An antibody Fv against a helical patch of a glyoxalase-family protein

A histidine on a target helix, approached by both antibody chains, was the most distinctive residue of this site. The target was an alphaproteobacterial protein of the glyoxalase/bleomycin resistance protein/dioxygenase superfamily, possibly a single domain of it. All structures and outcomes here were computed, not measured, and real binding may differ.

Target sequence: MAPAAGYPTLRVARPANDLAALHRFYCDGAGFSELTSFDHNGYQGLILGIPEAKWHLELLREEGVRAPRCNSDEHLLVLYMPEDQLWQTAIDRMQHHGYKPVRSHNPYWDDVGMTFEDPEGYRIVFQRRAWTL

Starting Fv: VH: EVQLQQSGPELVKPGASVKMSCKASGYFFALSIMHWVKQKPGQGLEWIGYIDVLNDEIKYNEKFKGKATLTSDKSSSTAYMELSSLTSEDSAVYYCARGNYTSYWGQGTLVTVSA VL: DIVMTQSPATLSVTPGDRVSLSCRASQSVGNQLHWYRQKSHESPRLLIKYATQLDSGIPSRFSGSGSGSDFTLSINSVEPEDVGVYYCQNSNIGSLTFGSGTKLEIK

The predicted pose of the binder on its target:
């Protein structure tokens, strides 16, 4: 199905220090694709996501700038994964690459999901259910 | 239903090579990691290595470097292992298995190396 | 490399007995320790994951305990179908290590 006209594409943008470590976390671990990258005028960026999705994550390293570690355990990317085998594959990948789940700040996310923290303190949740209103 | 279906038994001569398959169904093979495990008759389980189907990253137990070669084919959802320069020490059942701890094992491929 | 040591090598029991199987890791593995049973001529079957969690469909007579480097699988009332070889297994950055196994026999 083609996307409805007028719906925006979502970019989540975050500052970054170690793009190689983050690439391992999100691509090797979480299974995202590198959609594009750039290195221009002292900015290095990774654009990560799923090729046909209407969202992506931008990780941006600025030359000469130290990005702060995430200051809240409540800054989450949440992926709803209704197919059990897709959810299990994501968890298997994260653990295969040595990433251990963390206890979520809000225990709601631990009921049917797992939370992981990237090397710079940002968190992703793999939620084992469909999103419905 | 997740299934790992392995190729049939092989009777081979010393010095030859053998290539076995593990066909996966019921899950997202292209995003997955496949392990291979050796078991000699009456003996324990010995890890050979893995292939990460997503990015073709491969890691071998040092004991099996040069002996085993792991490949995969996303289009057929099949993982392969080739064993080279066979000796009697290679006579074993070989399993494919999914994940770091694994609920899903193939049924095993028996390899018998006999002069 | 982590070495997984299982004891005893063989355990002969009578149905109804409570048994305990030991697995010791050469260094701490946290809770990254899993237990399998392999019946004759079959593939291994996962029993316990993460030291203590029963896999789906495993009878409640099985339980696991321990953390770090010392782990125990318990069967509180052995049944004849429990005959087989029991393996502990650790994973470390994709590498798998199996213990030497404990053979469970019925007298």
């Amino acid at each position: 199905m083609a996307p409805a006209a007028g719906y925006p594409t979502l970019r989540v943008a975050r500052p970054a220090n170690d793009l190689a470590a983050l690439h391992r976390f999100y691509c090797d671990g979480a299974g995202f694709s590198e959609l594009t990258s750039f290195d221009h005028n002292g900015y290095q960026g990774l654009i990560l996501g799923i090729p046909e999705a209407k969202w992506h994550l931008e990780l941006l390293r600025e030359e000469g700038v130290r990005a702060p570690r995430c200051n809240s355990d409540e800054h989450l990317l949440v992926l709803y994964m209704p197919e059990d085998q897709l959810w299990q594959t994501a968890i298997d990948r994260m653990q295969h690459h040595g990433y251990k789940p963390v206890r979520s700040h809000n225990p709601y996310w631990d009921d049917v999901g797992m939370t992981f923290e990237d090397p710079e303190g940002y968190r992703i949740v793999f939620q084992r259910r469909a999103w419905t209103l | 239903e997740v299934q790992l279906q392995q190729s049939g038994p092989e009777l081979v001569k010393p010095g030859a090579s053998v290539k076995m398959s593990c066909k996966a169904s019921g899950y997202f093979f292209a995003l997955s990691i496949m392990h291979w495990v050796k078991q000699k008759p009456g003996q324990g389980l010995e890890w050979i290595g893995y292939i990460d189907v997503l990015n073709d990253e491969i890691k071998y137990n040092e004991k099996f470097k040069g002996k085993a070669t792991l490949t995969s084919d996303k289009s057929s959802s099949t993982a392969y292992m080739e064993l080279s320069s066979l000796t009697s020490e290679d006579s074993a059942v070989y399993y494919c298995a999914r994940g770091n701890y694994t609920s899903y094992w193939g049924q095993g491929t028996l390899v018998t190396v006999s002069a | 490399d982590i070495v997984m040591t299982q004891s005893p090598a063989t355990l002969s029991v009578t149905p109804g007995d409570r048994v305990s199987l030991s697995c010791r890791a050469s260094q701490s593995v946290g809770n990254q320790l899993h237990w399998y049973r392999q019946k004759s001529h079959e593939s291994p079957r996962l029993l316990i994951k993460y030291a203590t969690q029963l896999d789906s469909g495993i009878p409640s007579r099985f339980s696991g305990s321990g953390s770090g480097s010392d782990f125990t699988l318990s069967i509180n009332s052995v049944e004849p179908e429990d005959v087989g070889v029991y393996y502990c297994q650790n994973s470390n950055i994709g590498s798998l290590t199996f213990g030497s196994g404990t053979k469970l026999e019925i007298k």

Antibody residues carry H: (heavy chain) or L: (light chain) and are numbered sequentially along each chain; unprefixed residues belong to the target. The histidine, H96, lay against H:I33, H:Y50 and H:N100 and shared a backbone hydrogen bond with L:G94. Along the same helix, R93 formed a salt bridge with H:D52, while Q85 and T89 hydrogen-bonded to H:R98. This Fv served as the first working design.

1. The swap L:I93→T, in CDR-L3, was predicted to impair binding. The isoleucine had grazed H96, H97 and G98, whereas threonine brushed only H96, and the neighbouring backbone hydrogen bond from L:G94 to H96 disappeared. The smaller, more polar side chain may have held the loop less well in this setting. The swap was set aside.

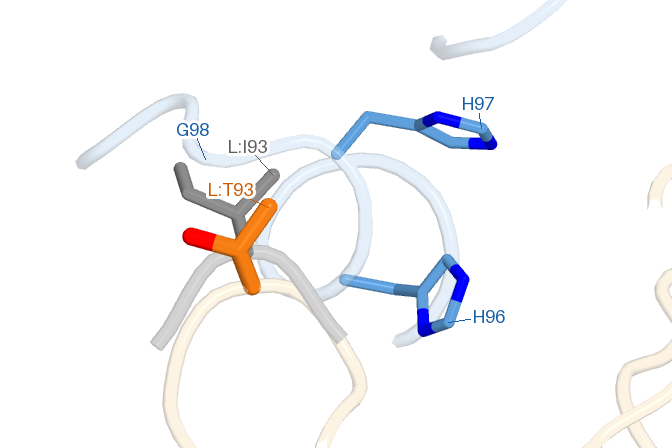
L:I93→T beside H96, H97 and G98, with the old side chain in gray, the new one in orange and target residues in blue. In every panel, a dashed line is a polar contact in that particular model; a bond that most other predictions lack is treated as absent in the text.

2. Combining H:L54→N, H:R98→Q and H:Y104→N made predicted binding much weaker. H:L54 in CDR-H2 had rested against R93; in CDR-H3, H:R98 had bonded to Q85 and T89, and H:Y104 had skimmed Q85. The model could not place this candidate reliably. Each replacement gave up hydrophobic surface or reach, but their effects could not be separated, and none was kept.

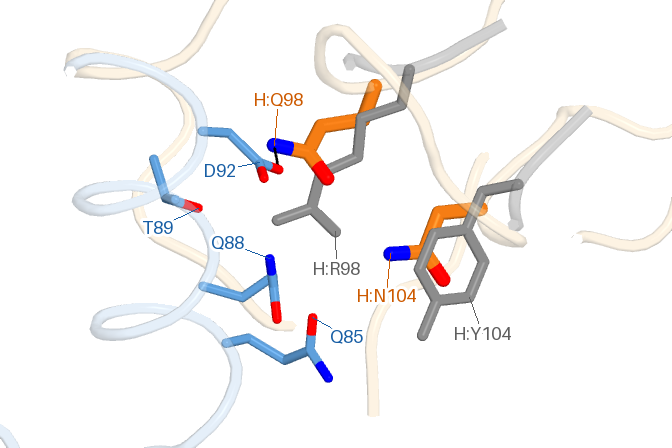
H:R98→Q and H:Y104→N with Q85, Q88, T89 and D92.

3. With H:L31→I in CDR-H1, the Fv became a poorer predicted binder and was rejected. The leucine had hydrogen-bonded to R93 through its backbone, which isoleucine could in principle also do, yet no dependable complex emerged. Isoleucine branches closer to the main chain and perhaps disturbed the loop's shape.

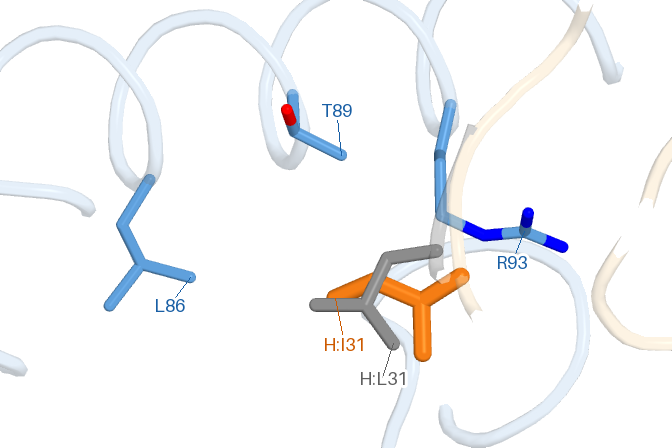
H:L31→I near L86, T89 and R93.

4. H:I33→T, also in CDR-H1, was predicted to diminish binding sharply. The isoleucine had lain against H96, and with threonine the Fv's position became uncertain. Threonine retains the branching but is shorter and bears a hydroxyl, suggesting that the histidine ring needed a fuller hydrophobic partner. The isoleucine stayed.

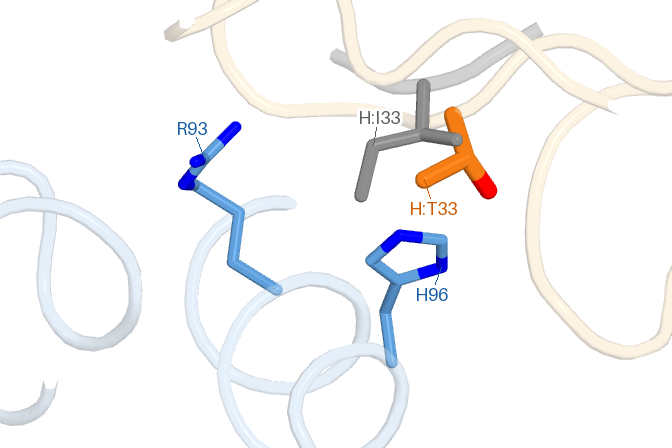
H:I33→T with R93 and H96, the variant laid onto the earlier design's pose.

5. The candidate carrying H:R98→N was far less likely to bind, by the model, and was dropped. Arginine had reached from the base of CDR-H3 to both Q85 and T89; asparagine yielded no trustworthy arrangement. Although an amide can form hydrogen bonds, this one probably lacked the length, and perhaps the charge, that the position required.

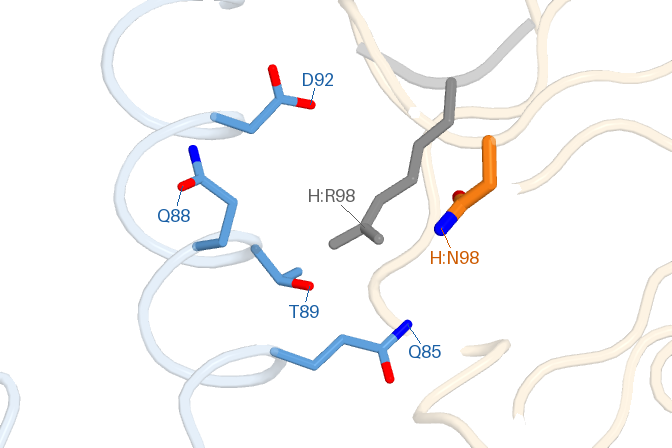
H:R98→N facing Q85, Q88, T89 and D92.

6. Together, H:I58→T, H:N100→Y and L:I93→T were predicted to improve binding. In CDR-H3, H:N100 had touched and hydrogen-bonded to H96. Tyrosine gave up that bond but spread across D92, Q95 and H96, as a broad ring can on a helix surface. H:58 in CDR-H2 had no consistent target contact before or after, and L:T93 again just brushed H96. The tyrosine was a plausible source of the gain, though no candidate isolated it. All three swaps entered the working design.

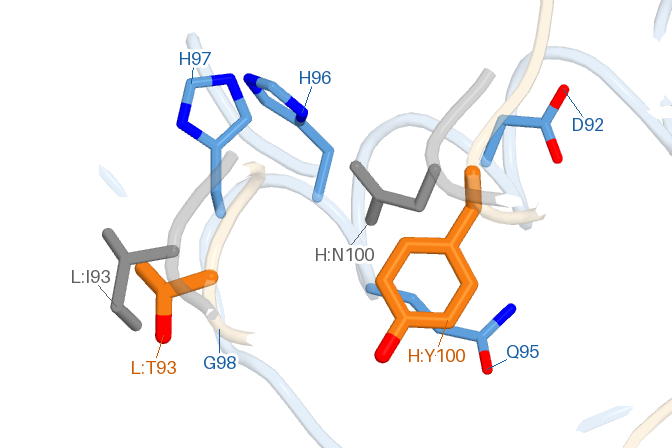
H:N100→Y and L:I93→T with D92, Q95, H96, H97 and G98.

7. Predicted binding was weaker after H:G26→Y, H:F28→L and H:G99→L. In CDR-H1, the new H:Y26 leaned on Q85, which glycine had only grazed, and H:L28 preserved the contacts with Q85 and L86. H:99 in CDR-H3 remained at the fringe of D92. Elsewhere, H:R98 gained a salt bridge to D92, H:Y100 a hydrogen bond to H96, and H:Y101 a contact with W87. However, H:Y27 and H:R98 lost their hold on Q85, and H:Y100 left Q95. The added ring may have displaced the existing partners of Q85. This combination was discarded.

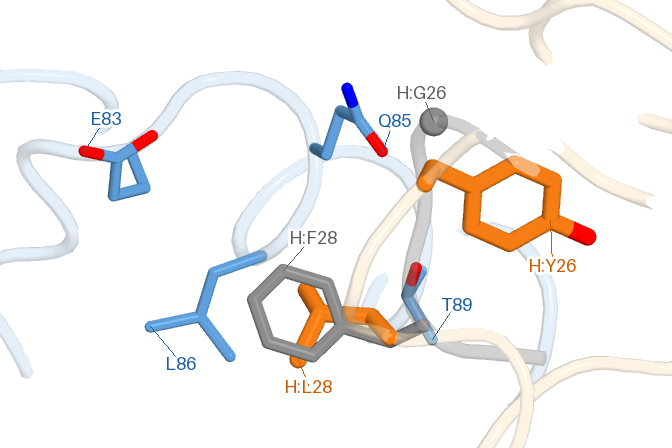
H:F28→L and H:G26→Y near E83, Q85, L86 and T89.

8. The set H:I33→E, H:D52→E and H:Y100→R gave a far poorer predicted binder, with no reliably modelled complex. In the working design, H:I33 lay against R93 and H96, H:D52 in CDR-H2 paired with R93 and hydrogen-bonded to H97, and H:Y100 covered D92, Q95 and H96. Putting charges in place of two packing residues while lengthening the acid could have disrupted the fit in several ways. None of the swaps went forward.

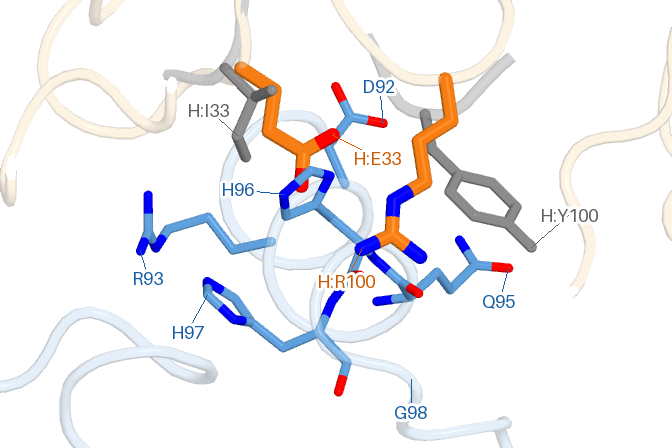
H:Y100→R and H:I33→E with D92, R93, Q95, H96, H97 and G98, the variant laid onto the earlier design's pose.

9. H:F28→D left predicted binding essentially unchanged. The CDR-H1 phenylalanine had rested on Q85 and L86, while aspartate made no lasting contact with the target. That packing therefore seemed to contribute little, a reminder that a visible contact need not be an important one. With nothing gained, the phenylalanine was retained.

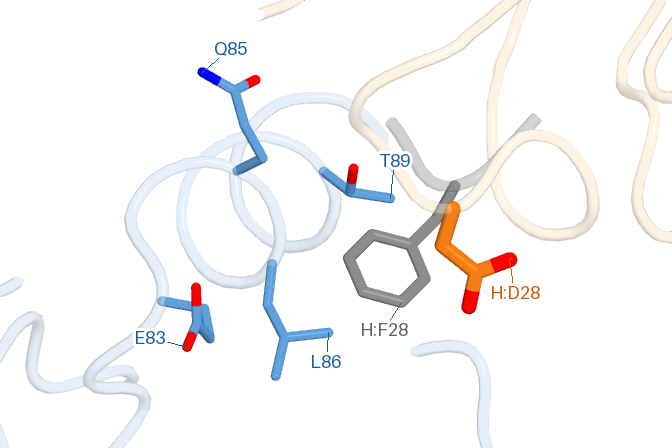
H:F28→D beside E83, Q85, L86 and T89.

10. On its own, H:G99→L was predicted to boost binding greatly. Like the glycine, the leucine made only glancing contact with D92; the changes appeared in its CDR-H3 neighbours. H:R98 gained the salt bridge to D92, H:Y100 hydrogen-bonded to H96, and H:Y101 settled against W87. Replacing a flexible glycine probably steadied the loop in a shape suited to the helix. The same gains had appeared in candidate 7, so its setback presumably arose from one or both CDR-H1 swaps. H:L99 joined the working design.

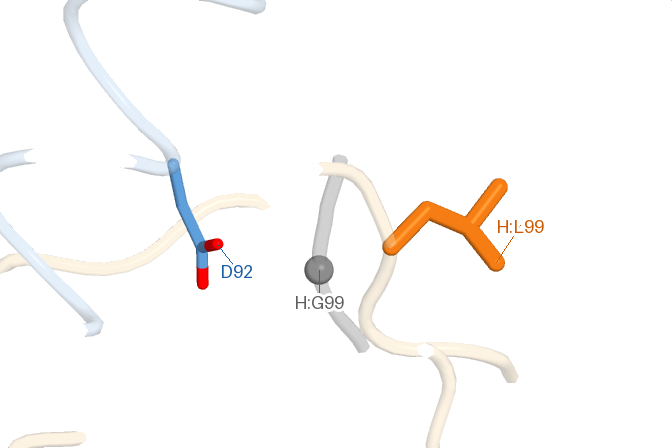
H:G99→L next to D92.

11. H:D52→N, H:T102→S and L:G94→E were together predicted to impair binding severely. The neutral H:N52 merely skirted R93 and H97, without the salt bridge. In CDR-L3, L:E94 lost the glycine's backbone bond to H96. In CDR-H3, H:S102 formed side-chain and backbone hydrogen bonds to D92, where threonine had only grazed Q88. Meanwhile H:R98 released T89, and H:Y101 lost its backbone bond to Q95 and its packing against R128. The new bonds apparently could not offset these losses, and the candidate was rejected.

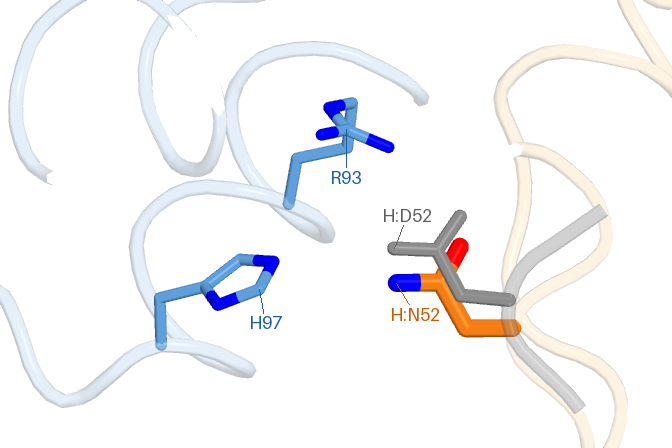
H:D52→N with R93 and H97.

12. Predicted binding was far weaker with H:I33→V, H:Y50→D and H:Y101→S. Valine still met H96 but no longer R93, and H:D50 in CDR-H2 scarcely reached the histidine that tyrosine had lain against. H:Y101 had nestled among W87, Q88, I91, M114 and R128; serine abandoned that packing and hydrogen-bonded to Q88 and D92. Contacts also shifted elsewhere: H:D52 gained a bond to H97, H:T102 met Q88, and H:Y104 switched from Q88 to Q85, while the bonds from H:R98 to T89 and L:G94 to H96 vanished. Polar contacts seemed a poor exchange for so much packing, although no single swap could be blamed. The working design stood.

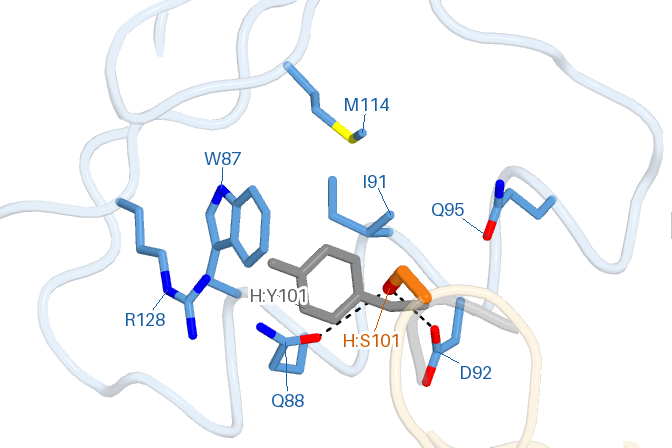
H:Y101→S among W87, Q88, I91, D92, Q95, M114 and R128.

13. Three CDR-H3 swaps, H:R98→L, H:Y100→L and H:Y104→L, made the Fv much less likely to bind, by the model. The arginine had engaged Q85, T89 and D92, while H:Y100 and H:Y104 had hydrogen-bonded to H96 and Q88, respectively. Leucine side chains can make none of these bonds, which may explain why no credible complex formed on this polar helix face. The original residues were kept.

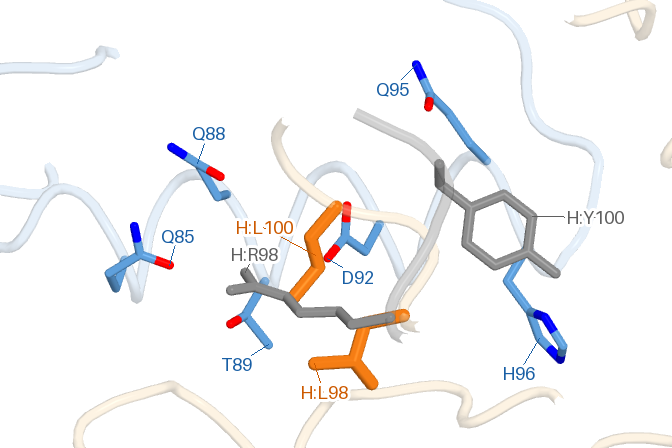
H:Y100→L and H:R98→L with Q85, Q88, T89, D92, Q95 and H96, the variant laid onto the earlier design's pose.

14. H:I33→P produced a much poorer predicted binder and was not adopted. Isoleucine had supported both R93 and H96, whereas the proline candidate could not be positioned with confidence. Proline is nonpolar, but it reaches less far and constrains the backbone. Along with the threonine result, this suggested that the position needed isoleucine's shape as well as its hydrophobicity.

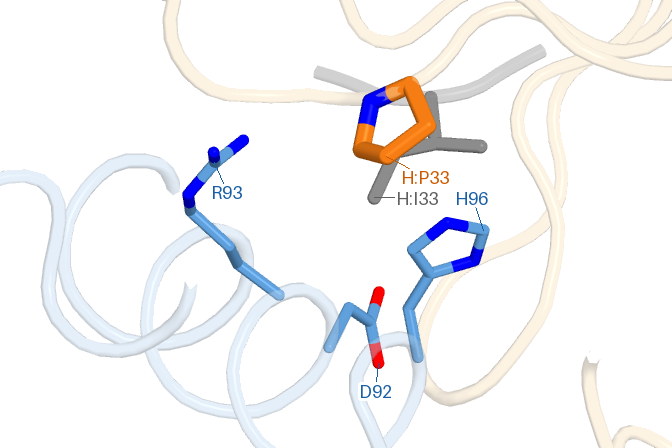
H:I33→P near D92, R93 and H96.

15. Made alone, H:D52→N was predicted to diminish binding drastically. Aspartate had formed the salt bridge with R93, and without it the model found no convincing placement. Because asparagine is nearly the same size, the missing negative charge was the likeliest cause. This swap could also have accounted for much of the decline in candidate 11. The aspartate remained.

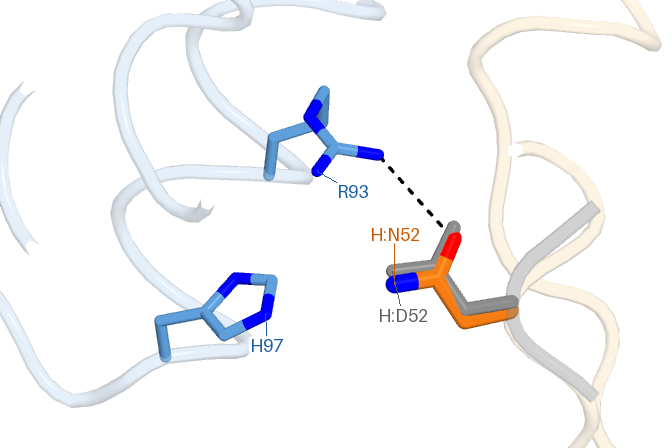
H:D52→N opposite R93 and H97.

16. After H:Y27→V in CDR-H1, predicted binding was much weaker. The tyrosine had pressed against Q85, which valine hardly reached. Farther away, H:Y101 lost its packing against Q88 and R128 and its hydrogen bond to R128. The ring may thus have helped set the angle of the whole Fv on the helix, and it was left in place.

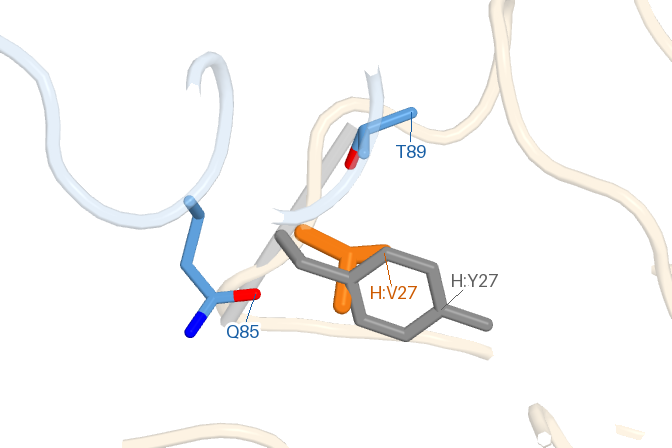
H:Y27→V with Q85 and T89.

17. With H:Y101→F in CDR-H3, predicted binding stayed about the same. Phenylalanine kept the packing against W87, Q88, I91, M114 and R128, along with the backbone bonds to D92 and Q95. Only the hydrogen bond to R128 went, suggesting that the hydroxyl was dispensable so long as the ring remained. The working design kept its tyrosine.

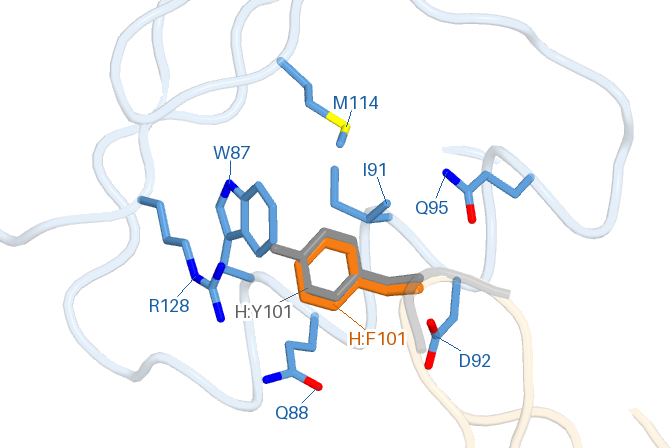
H:Y101→F among W87, Q88, I91, D92, Q95, M114 and R128.

The best design was candidate 10, carrying H:I58→T, H:G99→L, H:N100→Y and L:I93→T. It was a far better predicted binder than the starting Fv, and its interface was modelled with confidence.

Final Fv: VH: EVQLQQSGPELVKPGASVKMSCKASGYFFALSIMHWVKQKPGQGLEWIGYIDVLNDETKYNEKFKGKATLTSDKSSSTAYMELSSLTSEDSAVYYCARLYYTSYWGQGTLVTVSA VL: DIVMTQSPATLSVTPGDRVSLSCRASQSVGNQLHWYRQKSHESPRLLIKYATQLDSGIPSRFSGSGSGSDFTLSINSVEPEDVGVYYCQNSNTGSLTFGSGTKLEIK

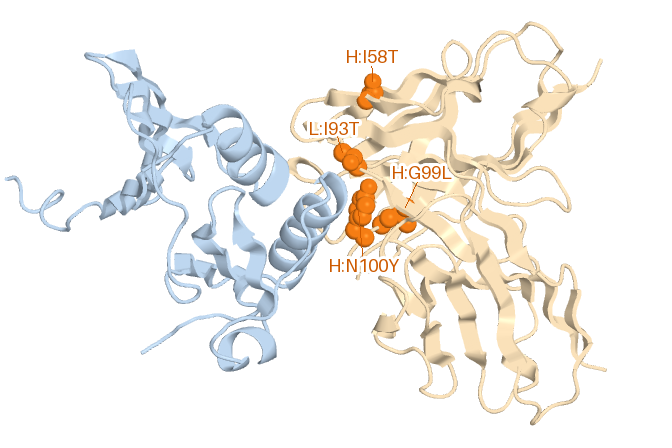
The whole final complex, with the target in pale blue, the binder in pale orange and the side chains that differ from the start as orange spheres.

For this target, the predictions favored a binder spanning the helix from Q85 to H97. The best-supported features were aspartate at H:52 opposite R93, isoleucine at H:33 against R93 and H96, arginine at H:98 reaching Q85, T89 and D92, and tyrosine at H:27 against Q85. Leucine was preferred to glycine at H:99, apparently for shaping CDR-H3, and to isoleucine at H:31. Either tyrosine or phenylalanine suited H:101, beside W87, I91 and M114. The case for H:Y100, H:Y50 and L:G94 around H96 rested on their contacts and on combined swaps, while H:28 tolerated the loss of its ring.

The predictions argued against neutralizing H:D52, shortening H:R98, shrinking H:Y27 or H:I33, and trading broad packing for small polar groups. They also disfavored replacing the hydrogen-bonding side chains of CDR-H3 wholesale with leucine.